A helical glutamate of the target, a sigma factor-like helix-turn-helix DNA-binding protein from Catenibacterium, accepts hydrogen bonds from a whole stretch of the starting nanobody's CDR2 backbone. Nothing here is measured experimentally: all structures and binding effects are computational predictions.

Target sequence: MTTDEVREYLKSYKIYKDRIEYIDNKVLNVHSIQYNKVIGRTSEPKSQNDYIMMKEECKKEMENIRNTINRVTTLKYRMALYYRYVDGLTEYDIADIMGMALRTIQRYEYKGIEELANILE

Starting nanobody: QVQLVESGGGLVQVGGSLRLSCVVSGSRFSVAIVGWYRQAPGKRREMVADIGVFGSTFYAGSVKGRFTISRDNAKKTSYLQMNNVKPEDTGVYYCRLGTDDGYWGQGTQVTVSS

Structure prediction before any mutation:
Amino acid sequence: MTTDEVREYLKSYKIYKDRIEYIDNKVLNVHSIQYNKVIGRTSEPKSQNDYIMMKEECKKEMENIRNTINRVTTLKYRMALYYRYVDGLTEYDIADIMGMALRTIQRYEYKGIEELANILE
Amino acid sequence: QVQLVESGGGLVQVGGSLRLSCVVSGSRFSVAIVGWYRQAPGKRREMVADIGVFGSTFYAGSVKGRFTISRDNAKKTSYLQMNNVKPEDTGVYYCRLGTDDGYWGQGTQVTVSS
């Protein structure tokens, strides 16, 4: 794989994470008792089983991405990728957490992606 | 270089069906999420559907139950089956490989007429 392909793959984690949050909010709103009724939304709610299946598909996609990051053998590179793509932190926040300069975190991310590009076929 | 070529657009009657294709070259198609987007005249590009690396699908509410996204990794191709089309479905349809920062095709026109 190229480093661009790896980066795009890791970036997709946020798509699935946001989708699970969307689904969770839909389930909460469908089951919540509302003093002020929300007219019109009760006509077409997804079934509980549909929401469960949608979440499980998202979780499978996310699990595979996490498993991919876990194949990075260098701990500091793996930690930087996990913070960036799984936790969704900014590079500035990661630099603060890890006690490193911003350029060092960017290098760790690049090196971690480079390891994955060499491993993944 | 990565290239995406959409095809299968054209004129279709209200209630009809159309199948769009997106053929990808120059990338490892199987490791990326694939999306279909559309843009009507004077409107912003909007998501229609996407399909994940492991087959998860998601649809915009306006097309759910009418459109079906699929992918064939061996052919590096994504399909969008459009059934029971409505005038609101008129627009240019784009495929995307990866996230918003990924790769886009040039688009294929779909026009729904009475």

Numbering is sequential along each chain rather than by an antibody scheme. The glutamate is target E61, which bonds to binder V53 through S56. Binder CDR1 lies against target M1 and E5, while binder D50 and D101 form salt bridges with target R19 and K11, respectively. All mutations are in the binder, and each variant is built on and compared with the current lead, initially the starting design.

The R28H variant is predicted to bind better. In CDR1, arginine packs against target M1 and E121 and bonds to the E121 backbone. Histidine gives up E121 but retains M1 and its own backbone bond to target E5, adding packing and a side-chain hydrogen bond with E5. The compact ring appears well placed for this carboxylate. R28H is carried forward.

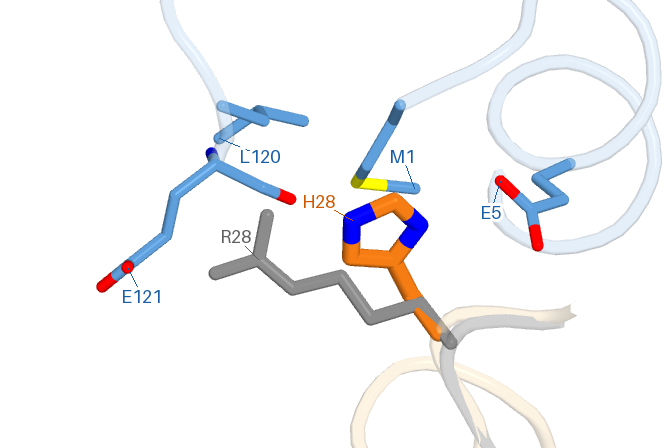
R28H near target M1, E5, L120 and E121, with the old side chain gray, the new one orange and target residues blue. In every panel, a dashed line is a polar contact in that particular model; the description keeps to bonds found in a majority of the models.

Computationally, the binder carrying S27N binds far less favorably than the current lead. This CDR1 serine only grazes target E5, and the asparagine variant cannot be placed reliably. So marginal a contact does not explain the loss.

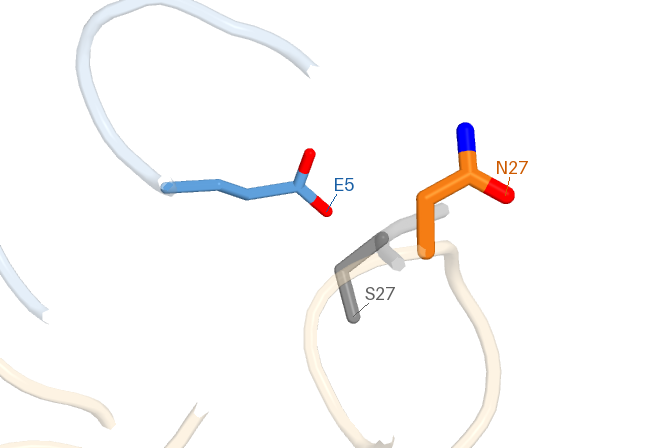
S27N beside target E5.

Versus the current lead, S56G is predicted to be a much weaker binder. The CDR2 serine packs against target E57 and E61, bonding to E61 through both backbone and hydroxyl. Glycine removes the side chain and may loosen the loop; no dependable binding mode emerges.

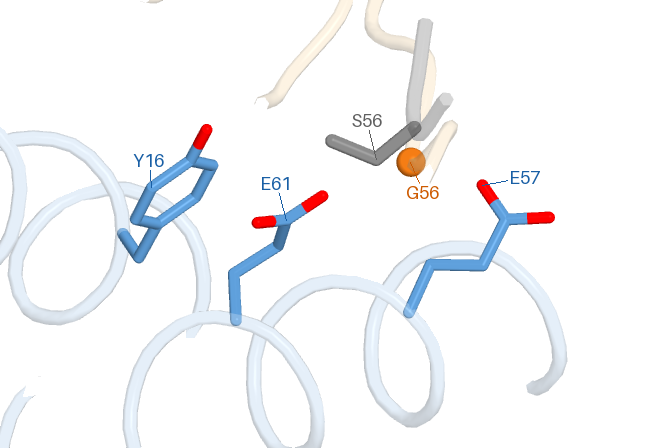
S56G with target Y16, E57 and E61.

With G52L, predicted binding drops sharply. The CDR2 glycine lightly brushes target Y16 and E61, and the leucine variant has no reliable placement. There may be too little room here for a side chain.

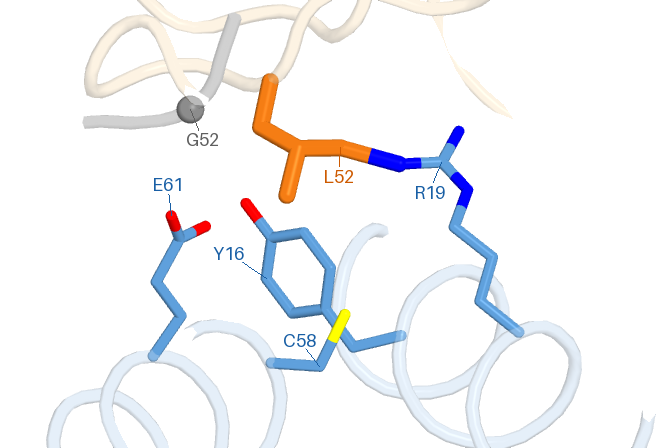
G52L among target Y16, R19, C58 and E61.

For V31L, modelled binding improves. The CDR1 valine contacts only target M1, whereas leucine also reaches Y9 and L120, plausibly filling a hydrophobic patch more completely. Binder S27 gains a hydrogen bond to target E5, although binder T99 loses its packing on target S12. V31L joins R28H in the current lead.

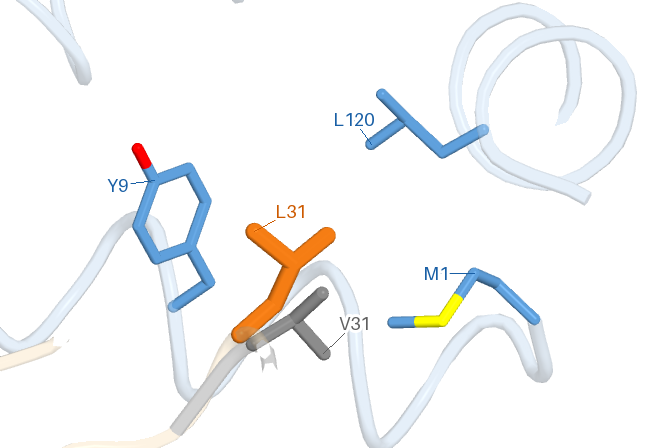
V31L with target M1, Y9 and L120.

The S27N variant of this new lead is predicted to bind about equally well. Serine now hydrogen-bonds to target E5, and asparagine preserves that bond while adding some packing. The contrast with the earlier result suggests that tolerance depends on the neighboring CDR1 residues. The current lead is unchanged.

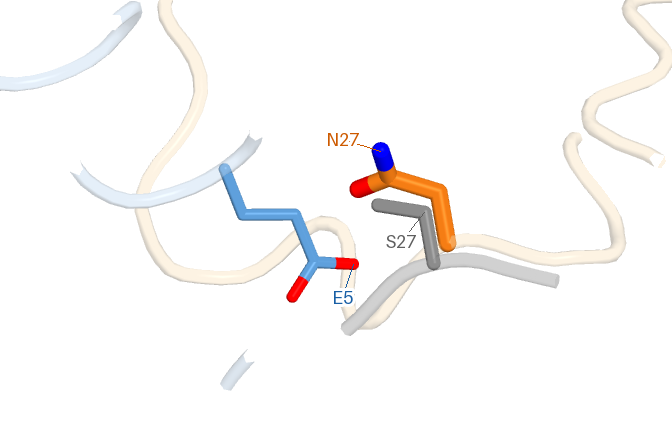
S27N and target E5.

Computationally, S56G in this background compares very unfavorably with the current lead. Glycine keeps the backbone bond to target E61 but loses the hydroxyl bond and the packing on E57 and E61. With the rest of this loop unchanged, nothing appears to compensate.

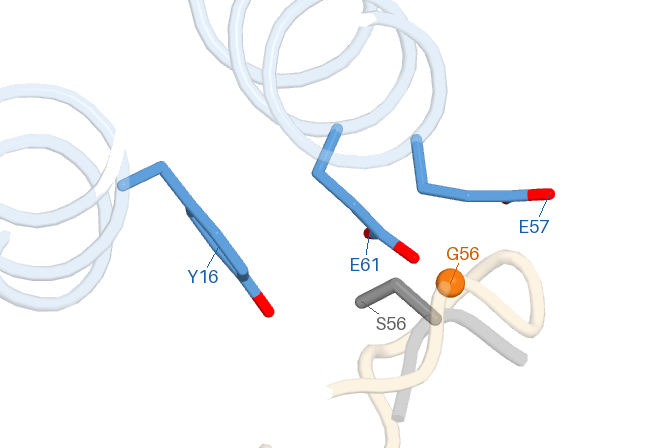
S56G near target Y16, E57 and E61.

Against the current lead, S27K is expected to be a far weaker binder. Despite its complementary charge, lysine scarcely meets target E5, so the serine's hydrogen bond disappears. Binder L31 also loses target L120. A long, flexible side chain seems poorly matched to this close polar contact.

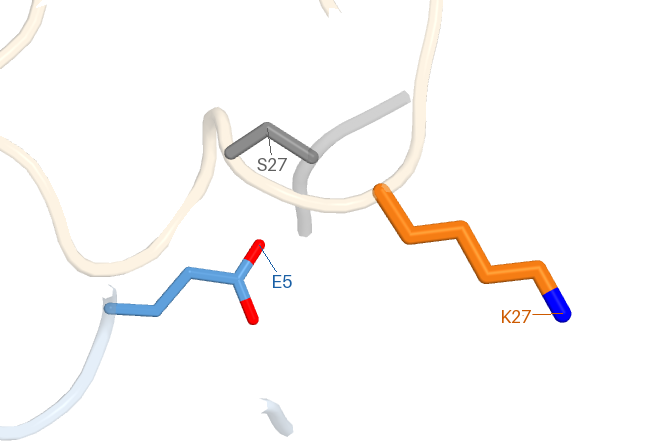
S27K next to target E5.

F58T lowers predicted binding steeply. The CDR2 phenylalanine rests against target R19, Y22 and M54, and the threonine variant yields no trustworthy complex. A small polar residue probably cannot replace the broad surface of the ring.

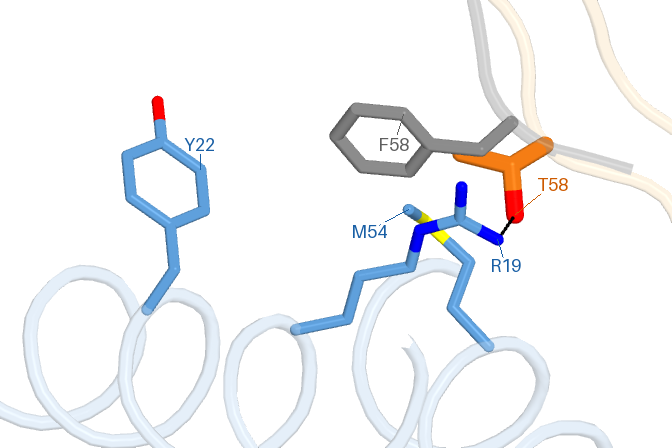
F58T with target R19, Y22 and M54.

For D50E+D101E+G102N, modelled binding worsens greatly. Binder E50 retains the salt bridge to target R19. In CDR3, binder E101 loses the bridge to target K11, and N102 loses the glycine's faint contact with target E8. The binder shifts, gaining contacts with target Y9, S12 and E57, while binder I33 leaves target I15 and binder F58 leaves target R19 and Y22. Conserving charge does not preserve the geometry, although no single mutation can be blamed.

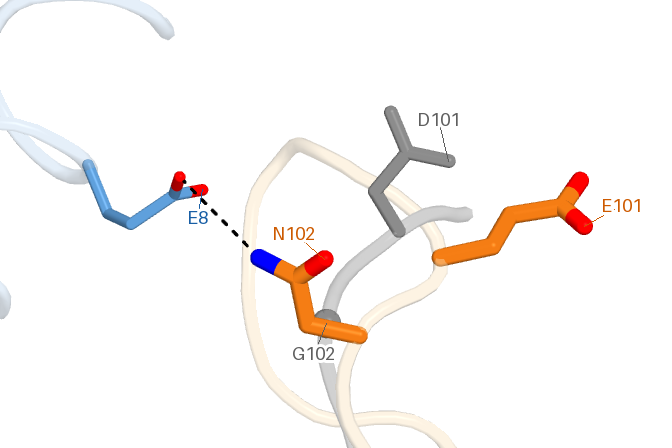
D101E and G102N near target E8, with the old binder laid onto the new pose.

The S56H variant is predicted to bind far worse. Histidine replaces the serine that packs on target E57 and bonds to E61, and no reliable complex results. Its ring may be difficult to accommodate so close to the helix.

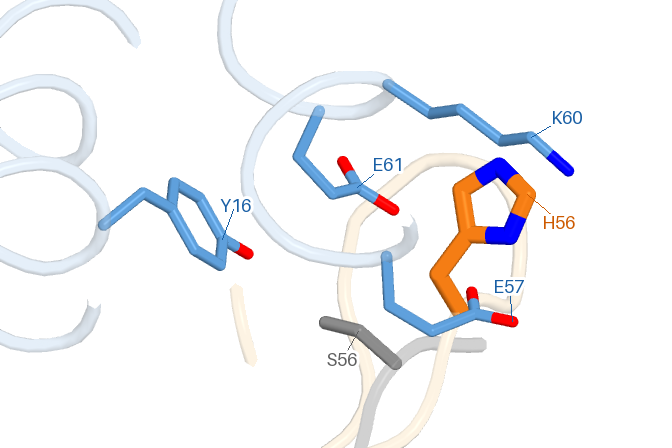
S56H with target Y16, E57, K60 and E61.

Computationally, the binder carrying S27N+F54V+S56G compares favorably with the current lead. Binder N27 keeps the bond to target E5 and packs against it. In CDR2, V54 retains the phenylalanine's contacts with target E61 and N64 and adds K60, while G56 keeps only its backbone bond to E61. Binder T99 regains target S12, but binder I33 loses target I15, binder F58 loses target Y22, and binder D101 approaches the like-charged target E8.

Separately, S27N is neutral on the same lead and S56G strongly unfavorable. Valine and glycine may together let the loop settle differently, but F54V is never tested alone, so the gain belongs to the combination. All three mutations are carried forward.

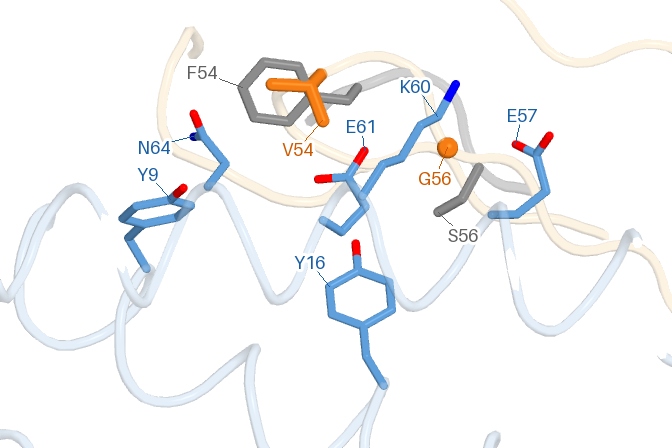
F54V and S56G with target Y9, Y16, E57, K60, E61 and N64.

Versus this lead, G56F is predicted to be the weaker binder. Phenylalanine keeps the backbone bond to target E61 and adds packing on E57, K60 and E61; binder I33 regains target I15, and binder D101 moves clear of target E8. However, binder V54 loses target K60, and binder T57 loses its backbone bond to target E57. The ring seems to gain contacts at its neighbors' expense.

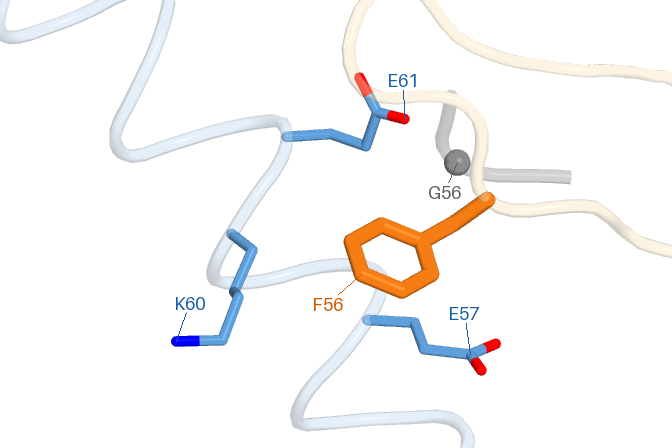
G56F against target E57, K60 and E61.

With G52H, expected binding falls sharply. Histidine replaces the glycine lying just against target Y16 and E61, and the variant cannot be positioned with confidence. As with leucine, crowding or distortion of CDR2 is a plausible cause.

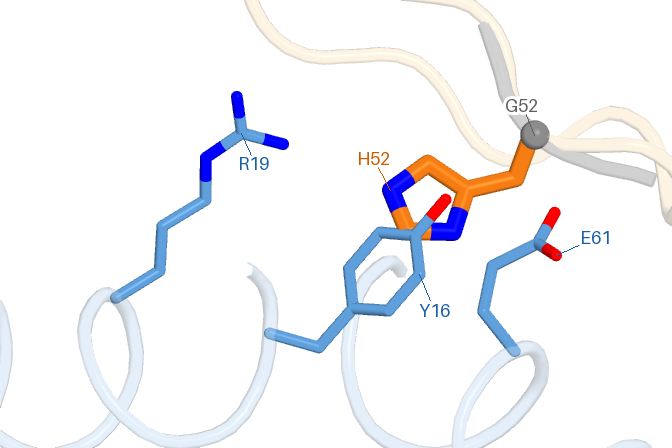
G52H near target Y16, R19 and E61, with the variant laid onto the earlier design's pose.

For S30Y+L31F+V54F, modelled binding is much poorer. Aromatic rings replace a CDR1 serine that grazes target M1, the leucine on target M1, Y9 and L120, and the valine beside target K60. No dependable complex remains. Excess bulk in CDR1 is one possibility, since earlier leads accommodate F54, but the effects are not separated.

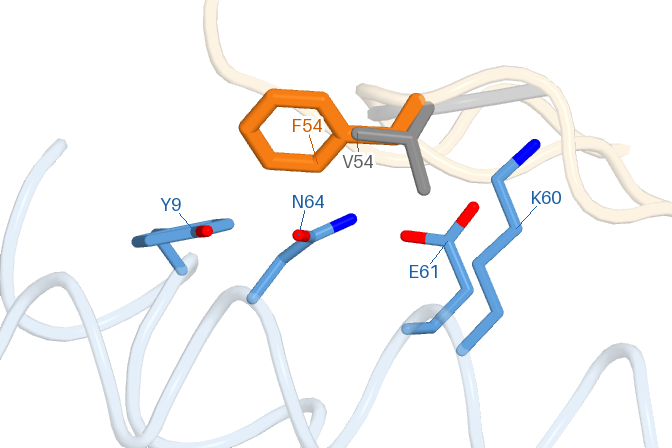
V54F with target Y9, K60, E61 and N64.

The S30Y+V54Y+T99V variant is predicted to bind far worse. Binder Y30 makes no lasting contact, while Y54 has backbone bonds to target K60 and E61 but packs only on N64. In CDR3, V99 keeps the backbone bond to target E8 but lacks the threonine's hydroxyl bond to it and its packing on K11, S12 and I15. Binder N27 loses target E5, and binder T57 loses its bond to target E57. A new salt bridge from binder D100 to target K11 and packing of binder I33 on target S12 apparently cannot offset these scattered losses.

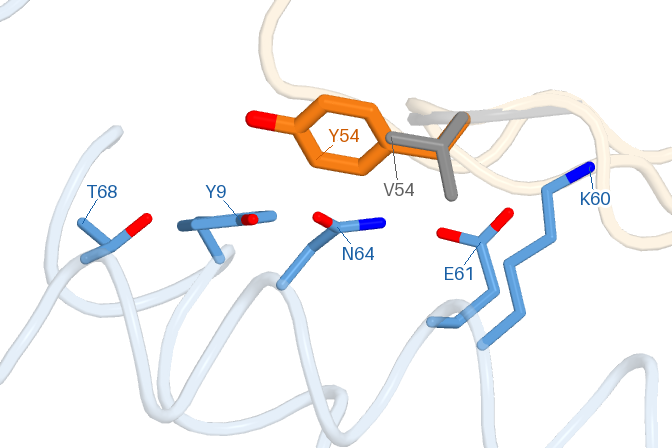
V54Y with target Y9, K60, E61, N64 and T68.

Computationally, the binder carrying D101N binds comparably to the current lead. Aspartate pairs with target K11 but sits near the negatively charged E8, whereas neutral asparagine only skims both. The lost attraction and relieved repulsion may roughly cancel. D101 is retained.

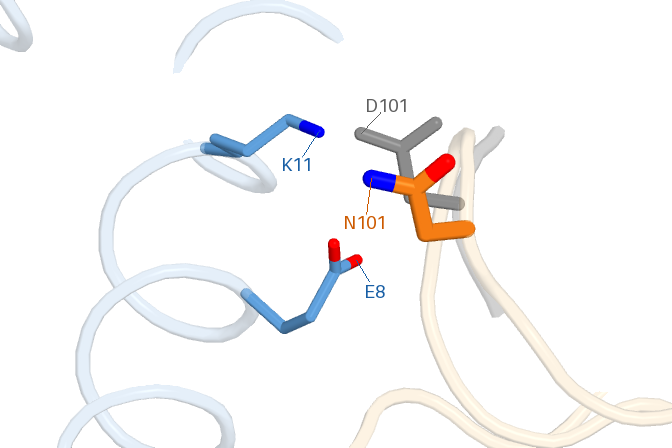
D101N with target E8 and K11.

Relative to the current lead, L31I+D50N+T57S is predicted to be a much weaker binder, and its placement is uncertain. The mutations change the branching of the side chain on target M1, Y9 and L120, remove the charge paired with target R19, and trim the residue whose backbone bonds to target E57. Each looks conservative, and their individual costs remain unresolved.

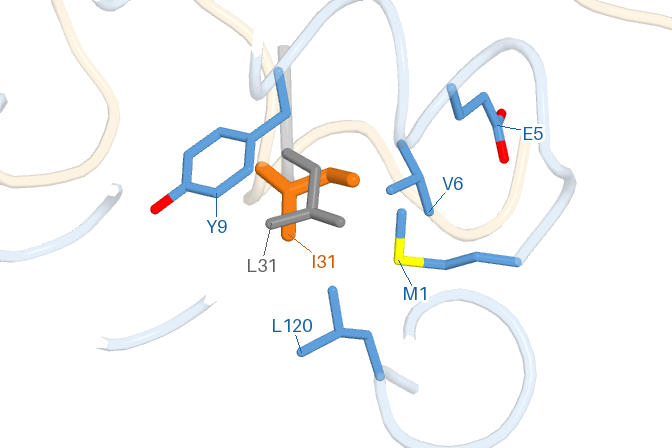
L31I with target M1, E5, V6, Y9 and L120.

H28K+L31P+G52F reduces predicted binding drastically, leaving no credible binding mode. Lysine replaces the histidine bonded to target E5, proline shortens and constrains the residue on the target's hydrophobic patch, and phenylalanine adds bulk beside target Y16 and E61. The result agrees with the other substitutions of binder G52, although either CDR1 mutation could contribute.

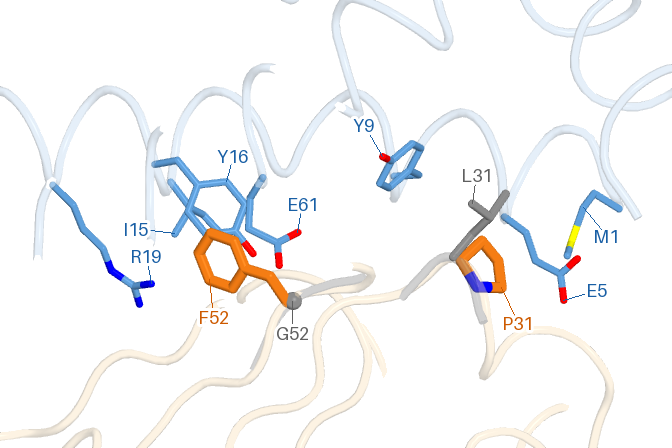
G52F and L31P with target M1, E5, Y9, I15, Y16, R19 and E61, the variant laid onto the earlier design's pose.

The best design overall carries S27N+R28H+V31L+F54V+S56G. It is predicted to bind far better than the starting nanobody, and its interface is modelled with confidence.

Final sequence: QVQLVESGGGLVQVGGSLRLSCVVSGNHFSLAIVGWYRQAPGKRREMVADIGVVGGTFYAGSVKGRFTISRDNAKKTSYLQMNNVKPEDTGVYYCRLGTDDGYWGQGTQVTVSS

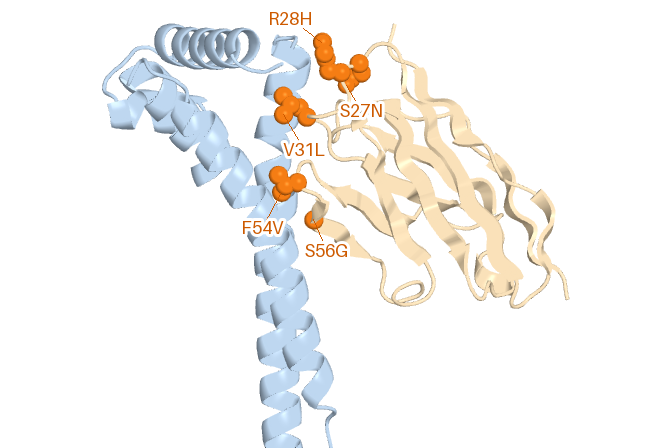
The final complex, with the target pale blue, the binder pale orange and side chains that differ from the start as orange spheres.

Against this target, the predictions favor a CDR1 that offers compact hydrogen-bonding side chains to target E5: histidine at binder position 28, and serine or, once L31 is present, asparagine at 27. Leucine at 31 spans target M1, Y9 and L120. In CDR2, they favor backbone bonds from positions 53 through 56 to target E61 and from T57 to target E57, with glycine at 52 and a small residue at 56. Glycine at 56 is favored only in the combination with V54 and N27.

Binder F58 supplies an aromatic surface for target R19 and M54. The best design also retains binder D50 against target R19 and binder T99 against target E8, K11, S12 and I15, although neither is tested in isolation. Position 101 accepts aspartate or asparagine. The predictions disfavor lysine at 27, bulky side chains at 52 or 56, and replacing the ring at 58 with a small polar residue.